Scientist: The target is acylphosphatase from Pteriomorphia: MAYQRFISVDFELCGNVQGVAMKPYTYVEANKIGVVGKMMNTEKGTIRGTIQGNKSQIENMKNYLVTRGSPYSSVSKATFYNEHEVVHREFSKFTIDPTDW

The starting antibody Fv, numbered sequentially along each chain, is: VH: EVKLQESGGGLVQPGGSLKLSCATSGFTFRRYSMYWVRQTPEKRLEWVAYIMPGVGYTYYPDTVKGRFTISRDNAKNTLYLQMSRLKSEDTAMYYCARRGSNGEISYWGQGTTVTVSS VL: DIVLTQSPSSLSASLGDTITITCHASQNLDGYISWYQQKPGNIPKLLIYKASNLGTGVPSRFSGSGSGTGFTLTISSLQPEDIATYYCQQSDVFSATFGGGTKLEIK

Predicted complex (target, then binder):
Amino acid sequence: MAYQRFISVDFELCGNVQGVAMKPYTYVEANKIGVVGKMMNTEKGTIRGTIQGNKSQIENMKNYLVTRGSPYSSVSKATFYNEHEVVHREFSKFTIDPTDW
Amino acid sequence: EVKLQESGGGLVQPGGSLKLSCATSGFTFRRYSMYWVRQTPEKRLEWVAYIMPGVGYTYYPDTVKGRFTISRDNAKNTLYLQMSRLKSEDTAMYYCARRGSNGEISYWGQGTTVTVSS
Amino acid sequence: DIVLTQSPSSLSASLGDTITITCHASQNLDGYISWYQQKPGNIPKLLIYKASNLGTGVPSRFSGSGSGTGFTLTISSLQPEDIATYYCQQSDVFSATFGGGTKLEIK
């Protein structure tokens, strides 16, 4: 493959996902997998974010978000949307805000 | 009422070890990130250990990495700091601290003094 | 690592004055900065969180402002009980970096 292609995917997670350390555990896993992006709590009790990486990285990250999360989280629904190719990754790292853990 | 109470400080020789404890009450301990923060004799404040909620990953500044180990016992609502290979620059008041929702520290213990003297 | 530069390191002022203390960060903090008061012999007390929000029980003569890399604590109508050292603190994912402190004396 002459060029590396990156995929950008937005997500929203429903369930018992706020106040259960989901963001910091996901930060650690995202860095292990090698995706960049962001995540944040929403006012409606969900988590929203963006992940970017190659196809394998995105598949691994989606699986983590759907099946694992934190030791105390329970994801009842995961929605992935706005999936598209990007020429460059639009984040330098995976970030979380330091709030609402 | 949130309470944090450190214990286990004392006088120790360089190269020695010491284990600090912090008894907590008044909140759901396992759901909070915790810090150990020290205050040097020069009155500088420095975080020295961080632990995530739950069984939690741990993080340290380079100044203590490899020498200090933070841990927690969620069943006993107790935070620990194991300090090894202590140096004179580790002399400080050590505070147990609860990380708040915006990364602030609203709750500090009273501190326990560690003195490392040759 | 984020470096916080707090100035001045010490300050002497009169009762009733308004004073400012500044904290400069080496990176954009997105407003995740806190301010603490430590009176002699006491533990630190939270004054301001997330740049401008007052902590519980903090008098309104304390205020915080700033964005990006520059942040300010303002104390208006100085009172005798404001004799203390003041610290800024940055919040990152795991680290909690403190500024060097500002010792306030009232003449």

Colleague: Every structure and effect here is predicted, and none is measured.

Scientist: What does heavy-chain p.Arg99Tyr do to affinity for the target?

Colleague: It lowers the predicted affinity. This replaces a flexible, positive side chain in CDR-H3 with an aromatic ring. Neither design settles into a reliable pose, so no contact explains the drop.

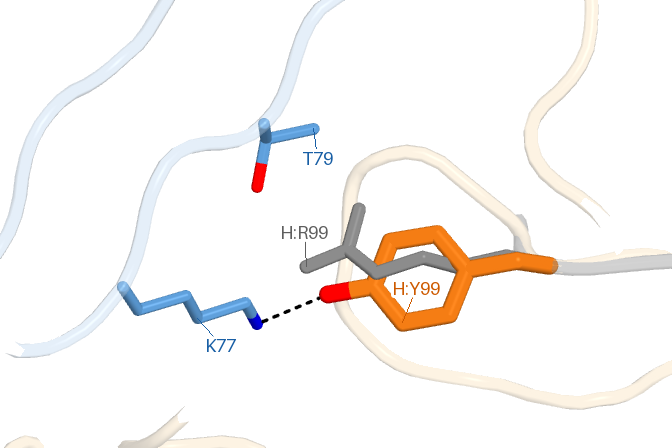
Heavy-chain p.Arg99Tyr near target Lys77 and Thr79, with the old binder overlaid on the new pose, the old side chain gray, the new orange and target residues blue. These views use one predicted model apiece and draw its polar contacts as dashes; the text counts only contacts that most of the models share.

Scientist: Does light-chain p.Asp92Met leave affinity intact?

Colleague: No, predicted affinity drops. CDR-L3 trades a negative charge for a hydrophobic side chain, and the binder's placement stays uncertain.

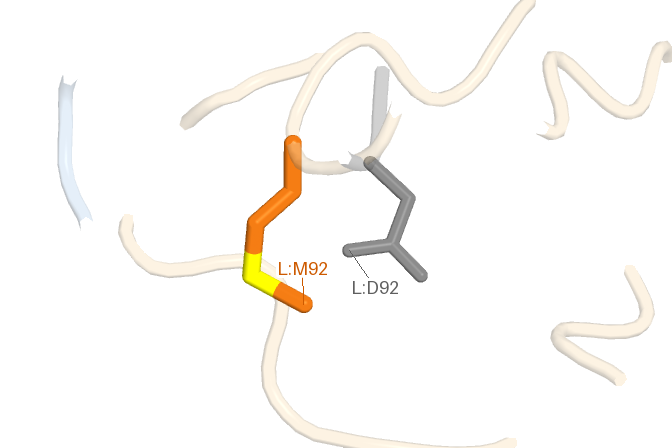
Light-chain p.Asp92Met, with the old binder overlaid and no target residue close enough to draw.

Scientist: How would heavy-chain p.Ser101Thr change the interaction?

Colleague: It is predicted to weaken it. Threonine keeps the hydroxyl and adds a methyl branch in CDR-H3, but there are no dependable contacts to compare.

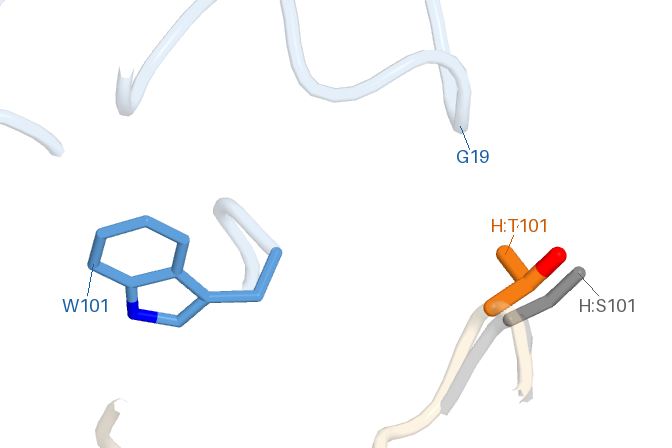
Heavy-chain p.Ser101Thr near target Gly19 and Trp101, with the old binder overlaid.

Scientist: Should heavy-chain p.Gly100Arg be avoided?

Colleague: Yes, modelled binding drops. Arginine brings bulk and charge to a flexible spot in CDR-H3, and how the Fv meets the target remains unresolved.

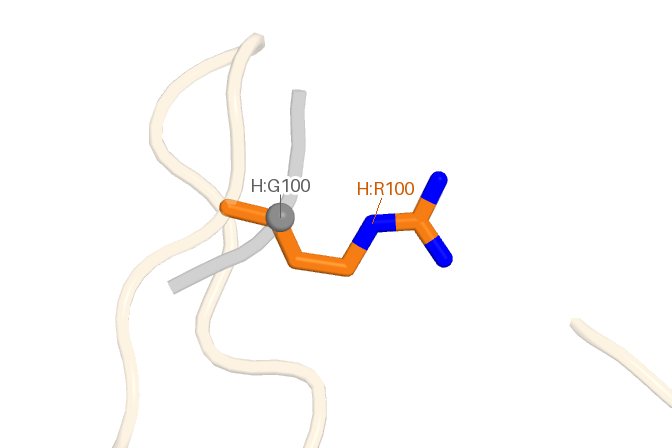
Heavy-chain p.Gly100Arg, with no target residue close enough to draw.

Scientist: Would light-chain p.Phe94Met be a gain or a loss for binding?

Colleague: A predicted loss. This CDR-L3 position stays hydrophobic but loses its flat ring. With both poses uncertain, I can't tie that to a target residue.

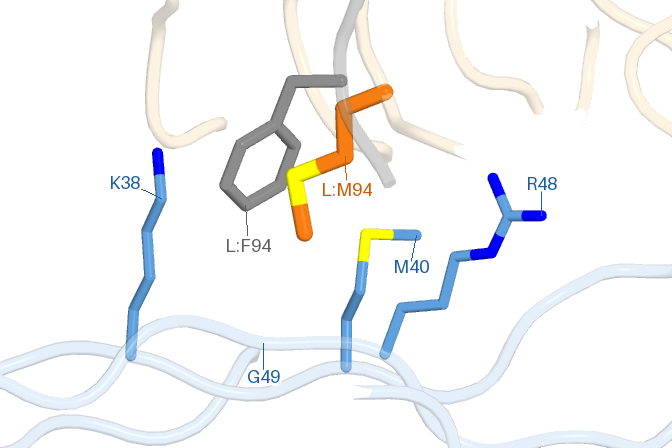
Light-chain p.Phe94Met near target Lys38, Met40, Arg48 and Gly49, with the old binder overlaid.

Scientist: Should I expect heavy-chain p.Asn102Gly to leave binding intact, or change it?

Colleague: Expect a change for the worse. Removing the amide side chain may loosen CDR-H3, though neither design has a pose firm enough to support that explanation.

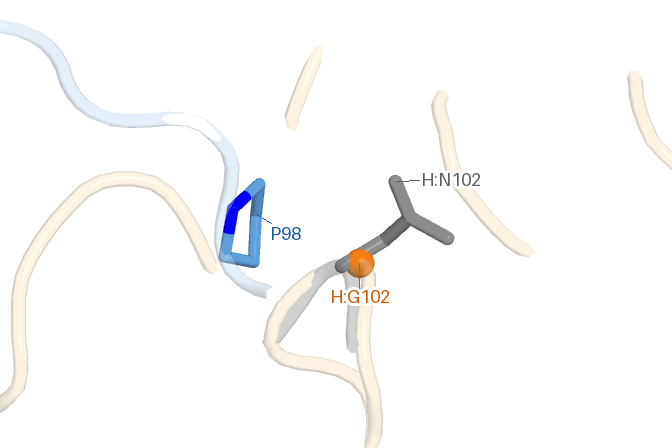
Heavy-chain p.Asn102Gly near target Pro98, with the old binder overlaid.

Scientist: What does heavy-chain p.Arg99Ser do to affinity?

Colleague: It lowers it in the prediction. A small polar residue, like the large aromatic one, falls short of arginine and leaves the pose unsettled.

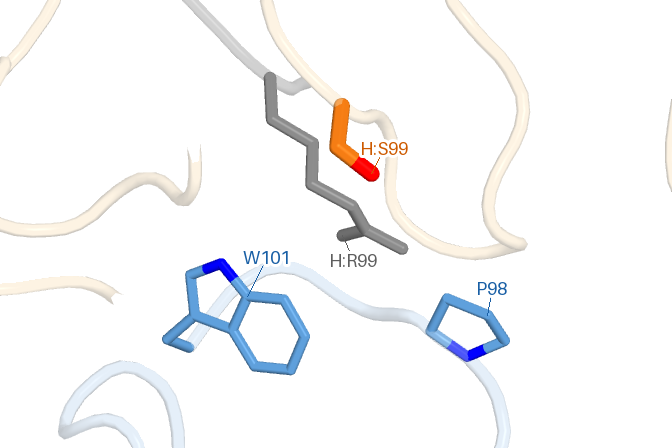
Heavy-chain p.Arg99Ser near target Pro98 and Trp101.

Scientist: Does affinity hold with heavy-chain p.Arg99Glu?

Colleague: No, computed affinity falls. The charge is reversed, again with no trustworthy contacts to read. The starting design remains the parent sequence.

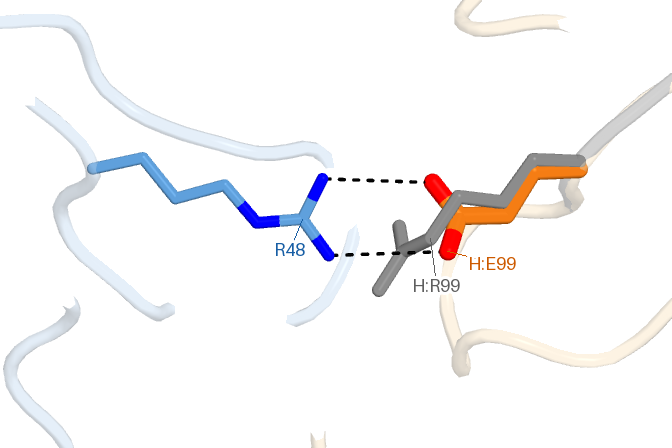
Heavy-chain p.Arg99Glu near target Arg48, with the old binder overlaid.

Scientist: How would heavy-chain p.Gly103Ala change the interaction?

Colleague: It would strengthen it greatly, by prediction. A defined pose emerges, with the new CDR-H3 alanine just grazing target Pro98. So light a contact hardly explains so large a gain. Alanine allows fewer backbone conformations than glycine, so it may steady the loop in a shape that suits the target. This design becomes the parent sequence.

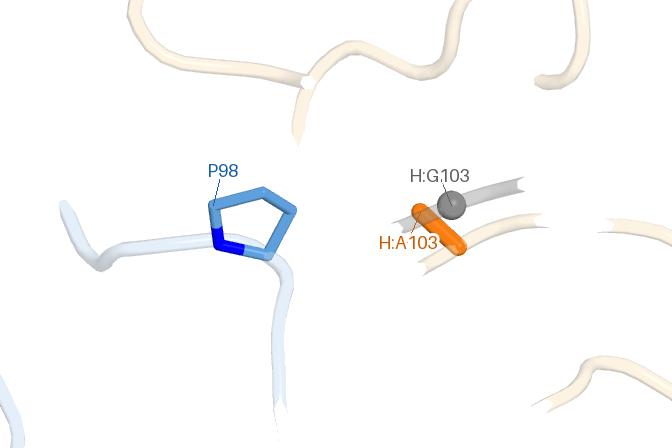
Heavy-chain p.Gly103Ala near target Pro98.

Scientist: Should heavy-chain p.Ser33Asn be avoided?

Colleague: Yes, predicted binding drops sharply. In the parent sequence, this CDR-H1 serine brushes target Trp101. With asparagine, the whole pose becomes uncertain again. The larger amide may fit poorly beside the tryptophan ring, so serine stays.

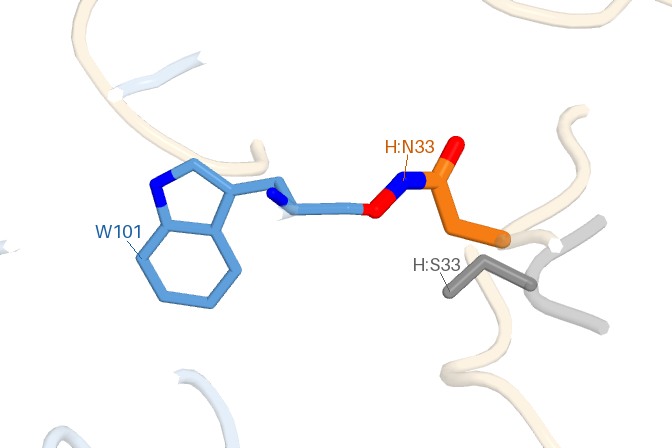
Heavy-chain p.Ser33Asn near target Trp101.

Scientist: Would heavy-chain p.Tyr59Phe be a gain or a loss?

Colleague: A gain in modelled binding. Either ring at this CDR-H2 position makes only glancing contact with Val28 on the target's helix, so the contacts don't explain it. Shedding a hydroxyl may suit that nonpolar neighbor. The substitution joins heavy-chain Ala103 in the parent sequence.

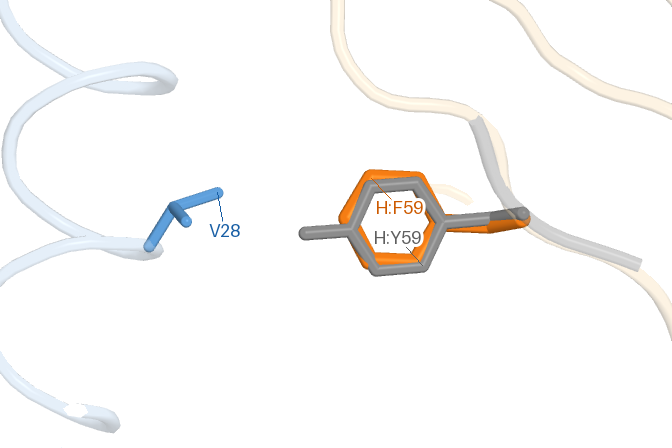
Heavy-chain p.Tyr59Phe near target Val28.

Scientist: Should I expect heavy-chain p.Arg99Met to preserve binding, or change it?

Colleague: Expect it to become much worse. In the parent sequence, the arginine lies against target Trp101 and hydrogen-bonds to the backbone of target Pro98. Methionine keeps the packing but cannot donate that bond. Farther away, heavy-chain Arg31 loses contact with target Tyr72, and light-chain Phe94 with target Pro24. I infer that arginine's long reach and hydrogen-bonding tip together help position the Fv, a combination that tyrosine, serine and glutamate also fail to match.

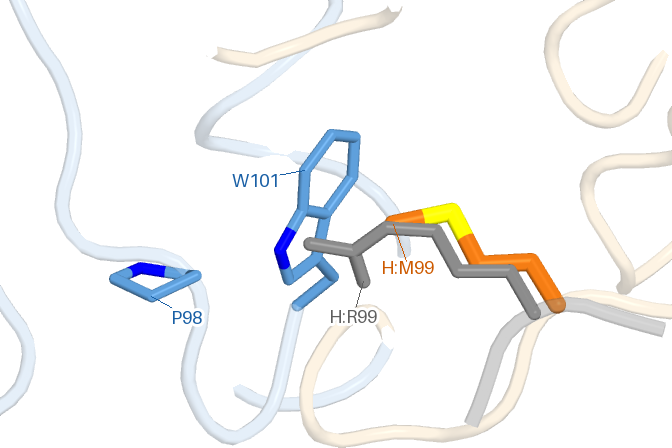
Heavy-chain p.Arg99Met near target Pro98 and Trp101.

Scientist: What does light-chain p.Ser91Val do to affinity?

Colleague: It raises the predicted affinity. The CDR-L3 serine has no consistent contact with the target, whereas valine just reaches target Pro98. A small hydrophobic side chain plausibly suits the proline ring, although the contact is faint. This substitution is carried into the parent sequence too.

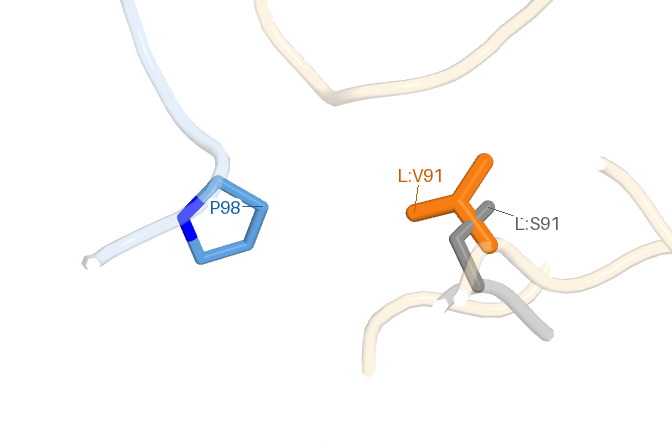
Light-chain p.Ser91Val near target Pro98.

Scientist: Does heavy-chain p.Tyr50Leu leave affinity intact?

Colleague: No, computed affinity falls steeply. The CDR-H2 tyrosine lightly touches target Trp101, while leucine makes no lasting target contact. Light-chain Val93 now packs against target Ile96, without making up the difference. The tyrosine may shape the space around the tryptophan more than its faint contact suggests.

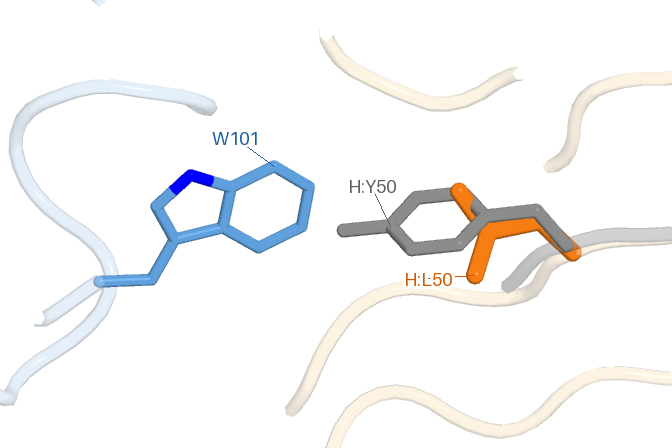
Heavy-chain p.Tyr50Leu near target Trp101.

Scientist: How would heavy-chain p.Ser33Asn change the interaction in the present parent sequence?

Colleague: It is predicted to weaken it, though less severely than before. This time the pose survives, and asparagine brushes target Trp101 as serine does. Light-chain Val93 also gains contact with target Ile96. Those contacts don't account for the loss, but both backgrounds are consistent with a preference for the smaller side chain.

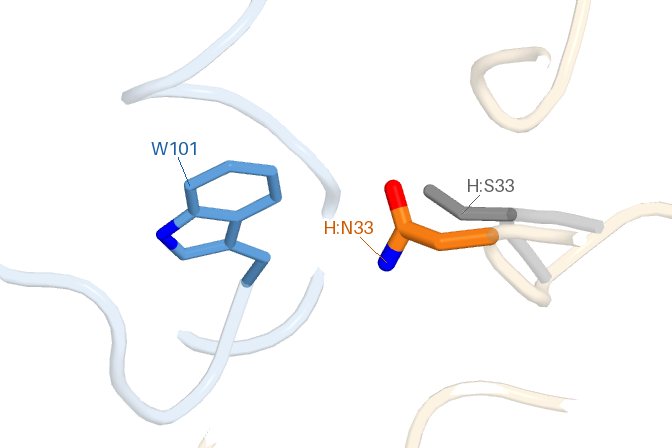
Heavy-chain p.Ser33Asn in the updated parent sequence, near target Trp101.

Scientist: Which design comes out best overall?

Colleague: The one combining heavy-chain p.Tyr59Phe + p.Gly103Ala with light-chain p.Ser91Val. It is predicted to bind far better than the starting design, with a well-defined interface.

Its sequence is: VH: EVKLQESGGGLVQPGGSLKLSCATSGFTFRRYSMYWVRQTPEKRLEWVAYIMPGVGYTFYPDTVKGRFTISRDNAKNTLYLQMSRLKSEDTAMYYCARRGSNAEISYWGQGTTVTVSS VL: DIVLTQSPSSLSASLGDTITITCHASQNLDGYISWYQQKPGNIPKLLIYKASNLGTGVPSRFSGSGSGTGFTLTISSLQPEDIATYYCQQVDVFSATFGGGTKLEIK

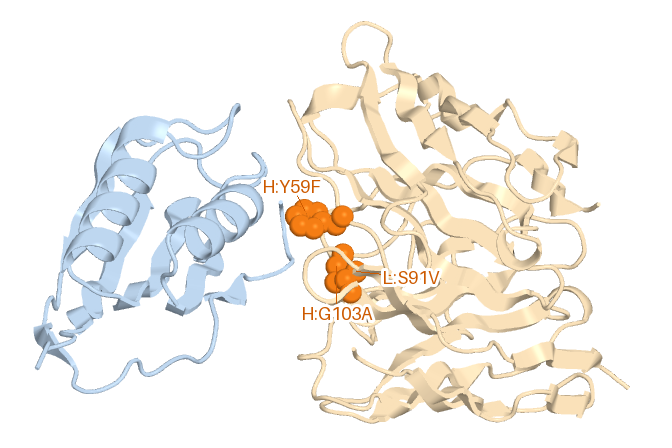
The whole final complex, with the target pale blue, the binder pale orange and side chains that differ from the start as orange spheres.

Scientist: What does this target want from a binder?

Colleague: The predictions favor aromatic and hydrophobic side chains against its helix. Heavy-chain Met52 covers target Pro24 and Tyr25, while heavy-chain Tyr57 lies along target Tyr25, Val28 and Lys32, hydrogen-bonding to the lysine. Heavy-chain Pro53 and Gly56 add backbone hydrogen bonds to target Tyr25. Light-chain Val93 meets target Tyr27, and light-chain Phe94 bridges target Pro24, Tyr27, Val28 and Trp101. Off the helix, heavy-chain Arg30 and Arg31 rest against target Tyr72.

At the target's C-terminal loop, they favor packing combined with hydrogen bonds to the backbone. Heavy-chain Arg99 provides both, at target Trp101 and Pro98. Heavy-chain Ser101 pairs backbone to backbone with target Asp100, and light-chain Tyr32 covers target Pro98 and Thr99. Many of these roles rest on the modelled pose alone.

The predicted gains come from modest changes where contact is light: small nonpolar heavy-chain Ala103 and light-chain Val91 beside target Pro98, and heavy-chain Phe59 beside target Val28. The predictions most clearly disfavor disturbing the surroundings of target Trp101, whether by replacing heavy-chain Arg99, enlarging heavy-chain Ser33 to asparagine or trading the ring of heavy-chain Tyr50 for leucine.